The starting design was a nanobody of 115 residues, set against a bacterial OsmC-like protein with all three of its CDR loops and one framework residue making contact.

Target sequence: MYSTVVDNTPLIKVNSAKHEANYAVNGSLMNPLEAFYASLAACAAVYAKKSCKELGIPAAGIEIACKPFAGPGGPLTLAKFKTDVRFPAHFTAEQKAKILDSIAYCAVKDIVANGPSIEFQVAEA

Starting nanobody: EVQLVESGGGLVQAGESLRLSCAASGSIDFIIIMGWYRQPPGKQREGVAAIIGGETISYAESVKGRFAISKANAKNTVYLQMNSLRPEDTAVYYCKVKGYLGDYWGQGTQVTVSS

Residues are numbered sequentially along each chain, not by an antibody scheme. Every structure and every effect on binding described here was computed, and none was measured.

On one side, the nanobody's Asp29 and Phe30 in CDR1 and Tyr100 in CDR3 gathered around the target loop carrying Val25 and Asn31. On the other, CDR2 lay along the target strand from Lys67 to Phe69. The binder's Ile33, Tyr37, Ala50 and Lys96 surrounded Leu76 in another target loop. The target also had a Tyr37, in a helix, which formed a hydrogen bond with the binder's Glu55. Each variant carried one replacement in the nanobody and was compared with the baseline, the best design up to that point.

We began in CDR2 with p.Thr56Leu, and predicted affinity was far lower. Thr56 had rested against the target's Lys67 and Phe69 while hydrogen bonding to the backbone of Pro68. With leucine, the complex could not be modelled reliably. Leucine is larger and has no hydroxyl, so it probably suited this polar strand edge poorly.

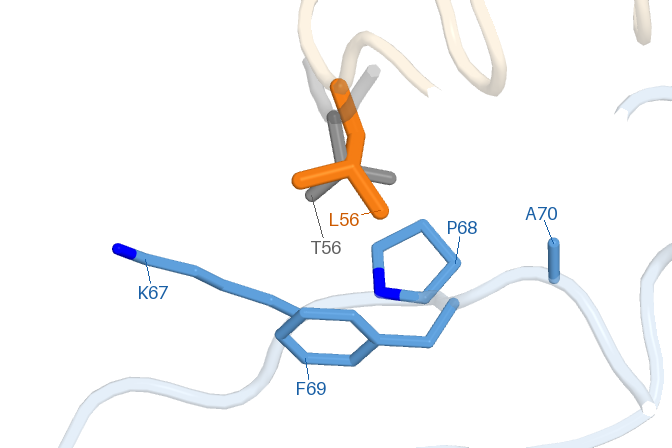
The p.Thr56Leu replacement near target Lys67, Pro68 and Phe69, with the old side chain in gray, the new one in orange and target residues in blue. The close-ups each come from a single predicted structure, whose polar contacts are dashed; the text goes by what most predictions agree on, which may be fewer bonds.

In CDR3, p.Tyr100Phe ranked about level with the baseline. The tyrosine had leaned on the target's Val25, Asn31 and Pro32, with hydrogen bonds to Asn31 and the Leu33 backbone. Phenylalanine kept only the contacts with Val25 and Pro32, which suggested that the ring mattered more than its hydroxyl.

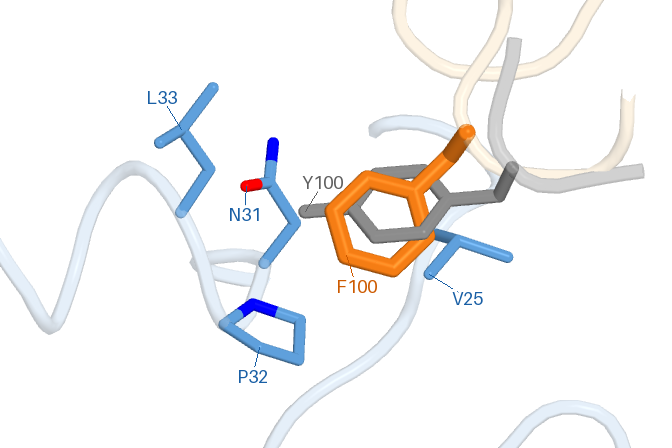
The p.Tyr100Phe replacement with target Val25, Asn31, Pro32 and Leu33.

Back in CDR2, p.Ile52Phe made a much poorer predicted binder. Isoleucine had nestled among the target's Pro68, Phe69 and Leu78, and the variant had no dependable binding position. Both side chains are hydrophobic, so the likely trouble was shape, with a broad, rigid ring taking the place of a compact branch.

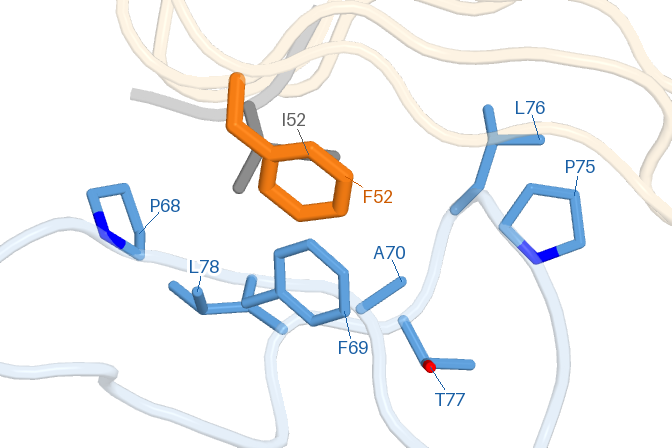
Position 52 in p.Ile52Phe, alongside target Pro68, Phe69 and Leu78.

With p.Thr56Gln, predicted affinity was lower. Glutamine lay against the target's Lys67, Pro68 and Phe69 but did not reproduce the hydrogen bond to the Pro68 backbone. Elsewhere, the binder's Ile32 reached target Leu33, while Glu55 lost its bond to target Tyr37 and Tyr100 let go of target Asn31. Polarity alone seemed insufficient at position 56, perhaps because glutamine holds its polar group too far out.

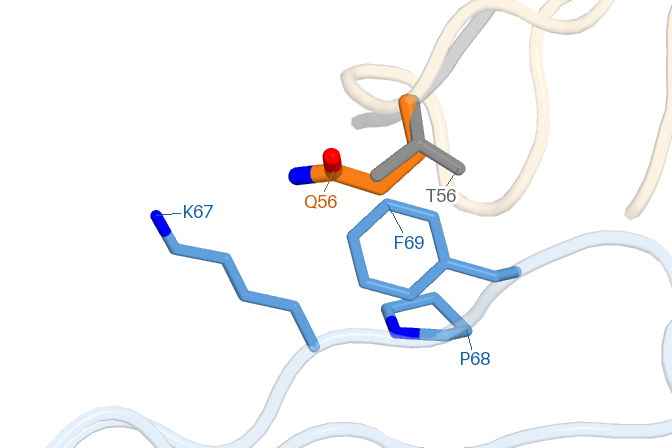
The p.Thr56Gln replacement beside target Lys67, Pro68 and Phe69.

Next door, p.Glu55Arg ranked far lower. Glutamate had been hydrogen bonded to the target's Tyr37, and with arginine the docking became too uncertain to read. The replacement swapped a hydrogen bond acceptor for a longer, positively charged donor near the target's Lys67, and either size or charge could have been responsible.

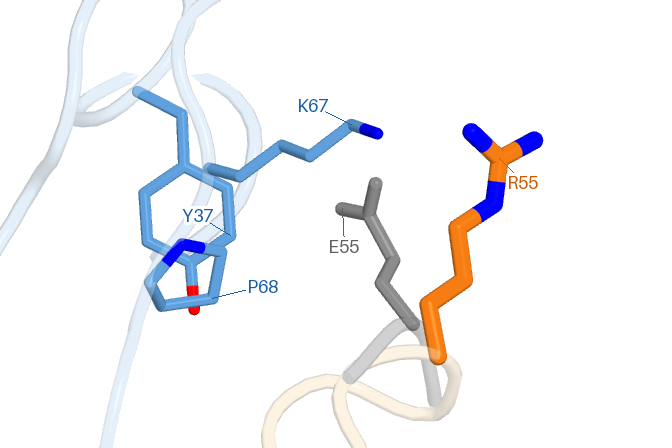
A view of p.Glu55Arg with target Tyr37, Lys67 and Pro68.

In CDR1, p.Phe30Asp gave a better predicted binder. Phenylalanine had made a main-chain hydrogen bond with the target's Val25 and rested on Asn31. Aspartate kept that bond, touched Val25, and added hydrogen bonds to the Gly27 backbone and to Asn31. A short acceptor plausibly suited this polar loop better than a ring did, even with the like charge of target Glu34 nearby.

The binder's Ile32 also gained contact with target Leu33. In exchange, Asp29 left target Val25, and the hydrogen bonds from Glu55 to target Tyr37 and from Tyr100 to target Asn31 disappeared. This variant became the baseline, so Asp30 was carried forward.

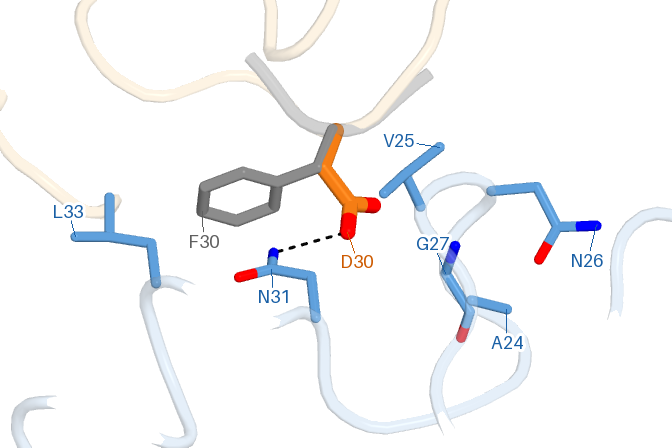
The p.Phe30Asp replacement among target Val25, Asn26, Gly27 and Asn31.

On that new background, p.Tyr100Phe left predicted affinity essentially unchanged. Phenylalanine matched the tyrosine's contacts with target Val25, Asn31 and Pro32 and added Leu33. The binder's Asp29 returned to target Val25, and Glu55 recovered its bond to target Tyr37. These extra contacts brought no clear advantage, and the baseline kept its tyrosine.

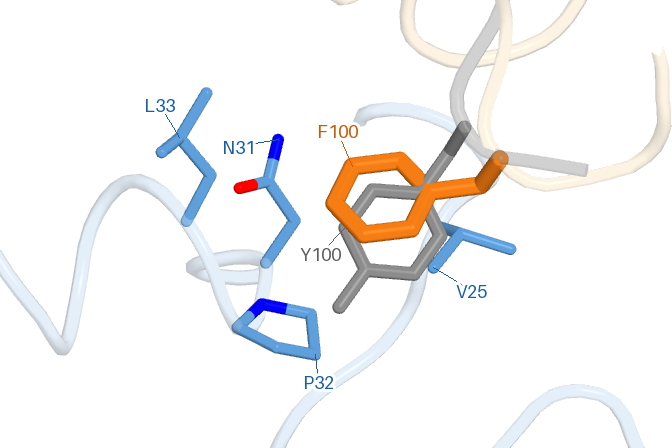
Position 100 in p.Tyr100Phe, with target Val25, Asn31, Pro32 and Leu33.

One residue along, p.Leu101Arg was a far poorer predicted binder. Leucine had lain against the target's Val25, a simple pairing of two nonpolar side chains, whereas the variant could not be placed with any certainty. Valine offers nothing to a charged group, which may have made arginine costly here.

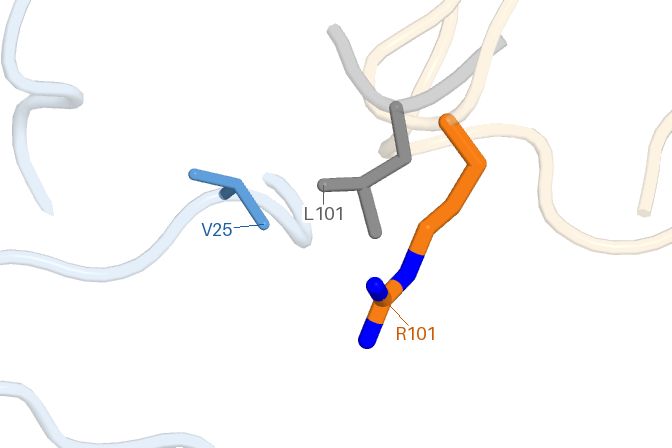
The p.Leu101Arg variant laid onto the earlier design's pose, near target Val25.

For p.Tyr100Glu, the ranking was lower. Glutamate still reached the target's Val25 and Asn31 but lost Pro32. Proline rings often sit well against aromatic faces, and both tyrosine and phenylalanine had kept that contact. The position therefore appeared to favor a flat ring over a flexible acid.

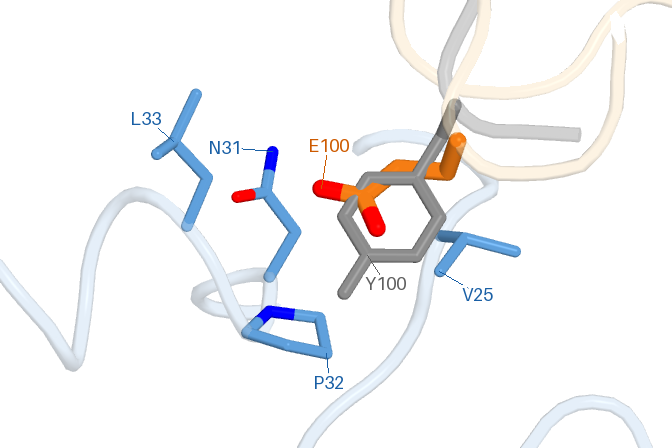
The p.Tyr100Glu replacement facing target Val25, Asn31 and Pro32.

In CDR2, p.Ser58Leu came with much lower predicted affinity. The small serine had sat against the target's Pro75, and no trustworthy arrangement emerged with leucine. Although a hydrophobic neighbor can suit proline, there was probably too little room for this one.

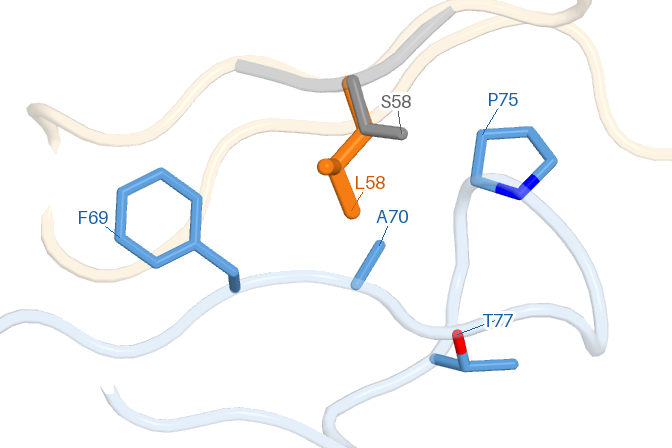
The p.Ser58Leu variant superimposed on the earlier design's pose, with target Phe69, Ala70, Pro75 and Thr77.

The CDR1 replacement p.Ile32Trp ranked far below the baseline. Isoleucine had touched the target's Leu33, and tryptophan reached both Leu33 and Leu78. The binder's Ala50 and Thr56 picked up contacts with target Pro75 and Pro68, respectively, but Ile52 lost Leu78. The large ring may have displaced a well-fitted neighbor, so touching more of the target did not mean fitting it better.

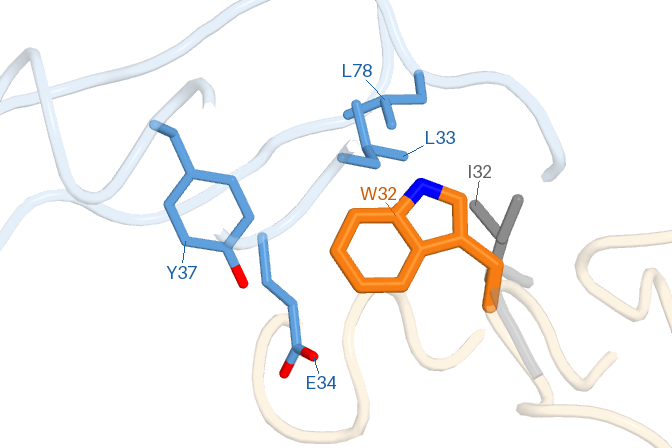
The p.Ile32Trp replacement near target Leu33, Tyr37 and Leu78.

With p.Gly53Met in CDR2, predicted affinity was higher. Glycine had only grazed the target's Pro68, whereas methionine lay against Leu33, Tyr37 and Pro68. The binder's Glu55 also regained its hydrogen bond to target Tyr37, although Ile52 lost touch with target Phe69. The flexible, nonpolar side chain seemed to fill vacant space between the target's helix and strand. Met53 joined Asp30 in the new baseline.

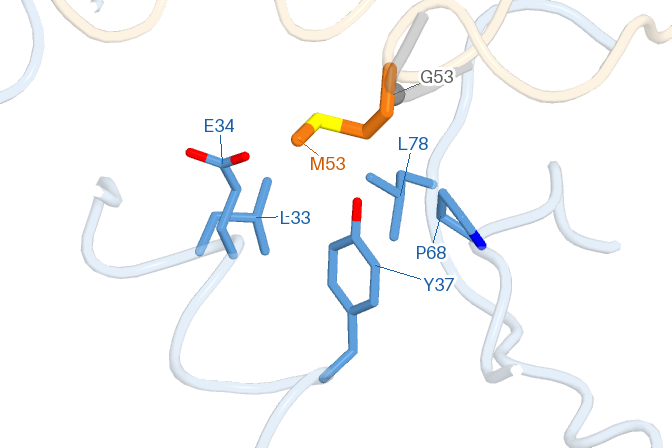
The p.Gly53Met replacement with target Leu33, Tyr37 and Pro68.

The same amino acid two positions away, p.Glu55Met, gave a poorer predicted binder. Methionine kept glutamate's contact with the target's Pro68 but lost the hydrogen bond to its Tyr37, and the binder's Ile52 traded target Leu78 for Phe69. Together with the arginine result, this suggested a preference for an acidic acceptor. That bond had come and gone in other variants without tracking the ranking, however, so it was probably only part of the explanation.

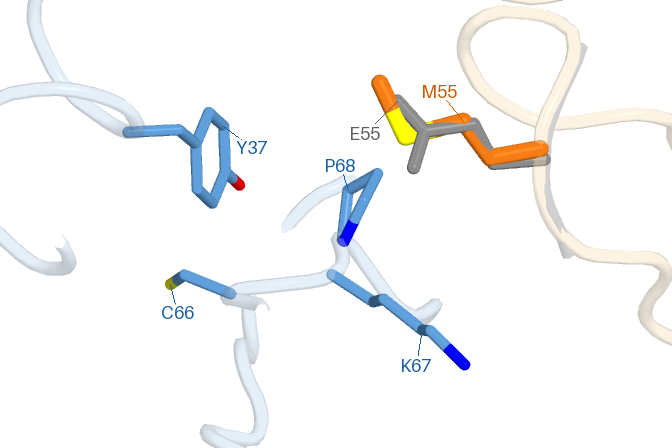
Position 55 in p.Glu55Met, beside target Tyr37, Lys67 and Pro68.

Returning to CDR1, p.Ile32Tyr ranked lower. Tyrosine touched the target's Leu33 just as isoleucine had. In the binder's CDR3, Lys98 gained a hydrogen bond to the target's Leu76 backbone, and Tyr100 shifted from target Asn31 to Leu33. These contacts did not clearly explain the decline, though both aromatic replacements at position 32 had now fared worse than isoleucine.

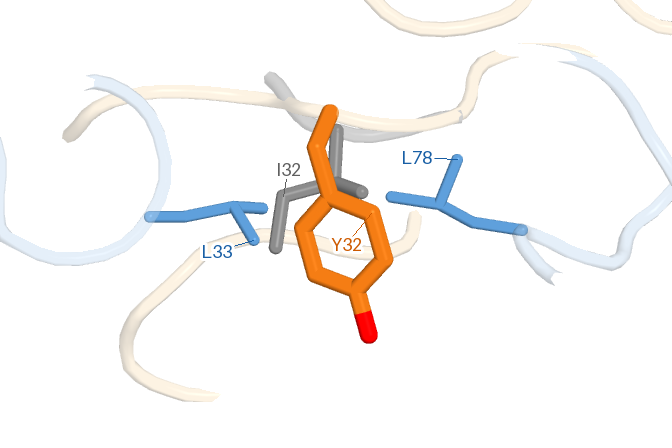
The p.Ile32Tyr replacement next to target Leu33 and Leu78.

With p.Thr56Ser, predicted affinity stayed about the same. Serine preserved both the hydrogen bond to the target's Pro68 backbone and the contact with Phe69. Set beside leucine and glutamine, it pointed to a hydroxyl on a short side chain as the useful feature, with threonine's methyl group dispensable. The baseline retained Thr56.

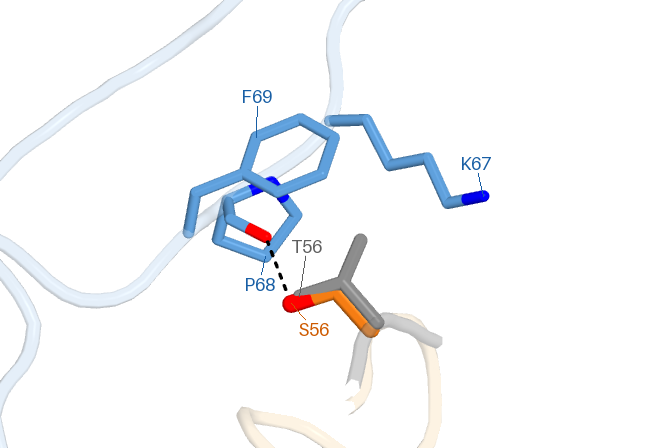
A close-up of p.Thr56Ser with target Lys67, Pro68 and Phe69.

Tested in the presence of Met53, p.Tyr100Phe was a comparable predicted binder. The ring again covered the target's Val25, Asn31 and Pro32 and additionally reached Leu33. Across three backgrounds, then, removing the hydroxyl had made little difference. Tyrosine stayed in place.

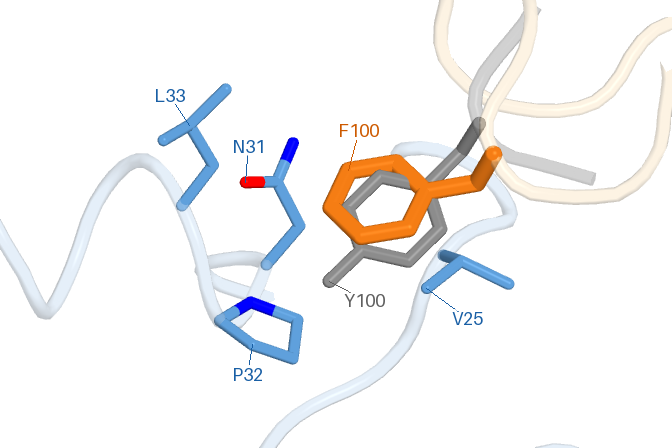
The p.Tyr100Phe replacement against target Val25, Asn31, Pro32 and Leu33.

For p.Ile33Asn in CDR1, predicted affinity was far lower. The binder's isoleucine had pressed against the target's Leu76 and Thr77. Asparagine still touched Leu76 and made a hydrogen bond to its backbone, but it lost Thr77, while the binder's Ala50 gained target Pro75. The new bond apparently could not repay the loss of hydrophobic surface and the cost of drawing a polar amide out of water.

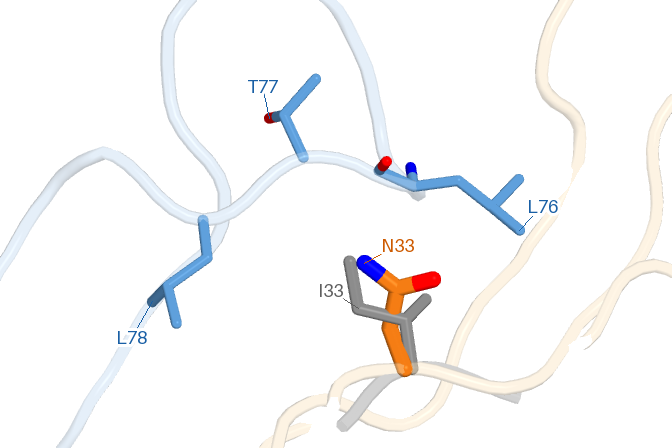
The p.Ile33Asn replacement with target Leu76, Thr77 and Leu78.

In CDR2, p.Tyr59Thr ranked much the same as the baseline and was not adopted. Both side chains only brushed the target's Pro75. This position lay at the fringe of the interface, which probably explained its tolerance of so large a change in size.

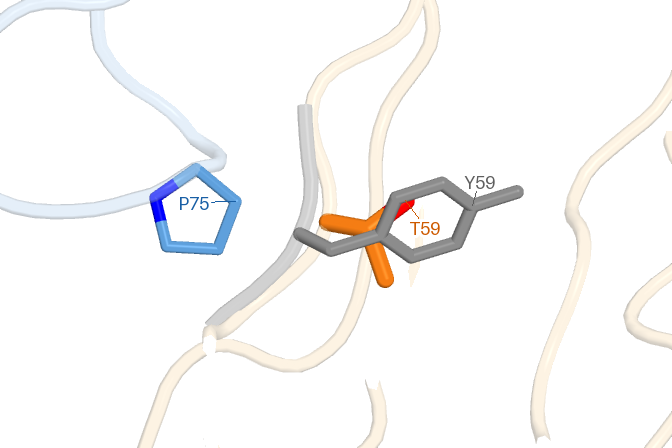
Position 59 in p.Tyr59Thr, near target Pro75.

With p.Met53Glu, the ranking was lower. Glutamate kept the contacts with the target's Tyr37 and Pro68 and formed a hydrogen bond to that tyrosine, but it lost Leu33. The binder's Glu55 meanwhile lost both its own bond to target Tyr37 and its contact with Pro68, and Ile52 regained target Phe69. The two glutamates may have competed for one partner, so the variant merely moved a hydrogen bond while giving up nonpolar contact.

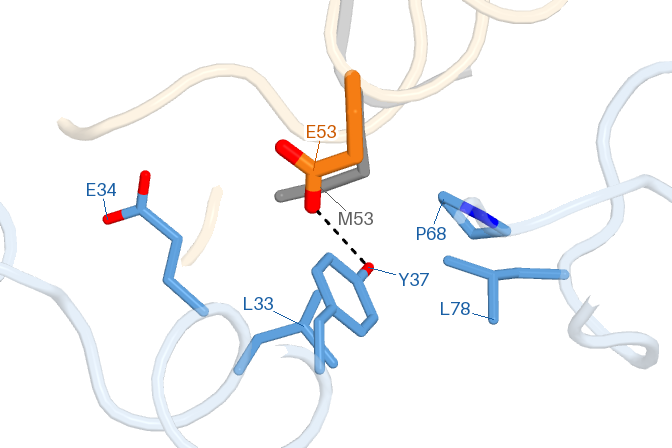
The p.Met53Glu replacement among target Leu33, Glu34, Tyr37 and Pro68.

The best design overall carried p.Phe30Asp and p.Gly53Met. It ranked far higher than the starting nanobody, and its interface was modelled with confidence.

Final nanobody: EVQLVESGGGLVQAGESLRLSCAASGSIDDIIIMGWYRQPPGKQREGVAAIIMGETISYAESVKGRFAISKANAKNTVYLQMNSLRPEDTAVYYCKVKGYLGDYWGQGTQVTVSS

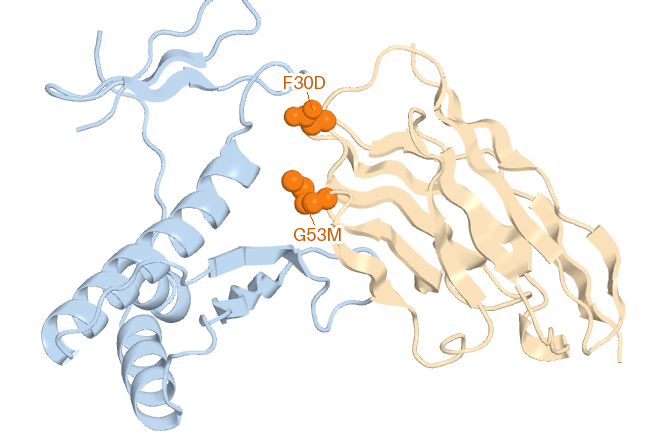
The whole final complex, with the target in pale blue, the nanobody in pale orange and the side chains that differ from the start as orange spheres.

So what did this target want from a binder? At its loop from Val25 to Asn31, the predictions favored a short hydrogen bond acceptor, the binder's Asp30, accompanied by an aromatic ring at position 100, either tyrosine or phenylalanine, and a nonpolar Leu101. Along the target strand and neighboring helix, they favored a flexible hydrophobic Met53 spanning target Leu33, Tyr37 and Pro68, glutamate at 55, and a small hydroxyl side chain at 56 for the Pro68 backbone.

The hydrophobic contacts with target Leu33, Leu76 and Leu78 were best served, among the residues tried, by the binder's isoleucines at 32, 33 and 52, with a small Ser58 beside target Pro75. The binder's Tyr37, Ala50 and Lys96 also met target Leu76 but were never varied, and position 59 appeared tolerant.

The predictions argued against aromatic bulk at binder positions 32 and 52, longer side chains at 56 and 58, arginine at 55 and 101, methionine at 55, and trading nonpolar surface for an amide at 33 or an acid at 53 or 100. They favored filling open space and satisfying the target's polar loop while leaving the snug hydrophobic contacts intact.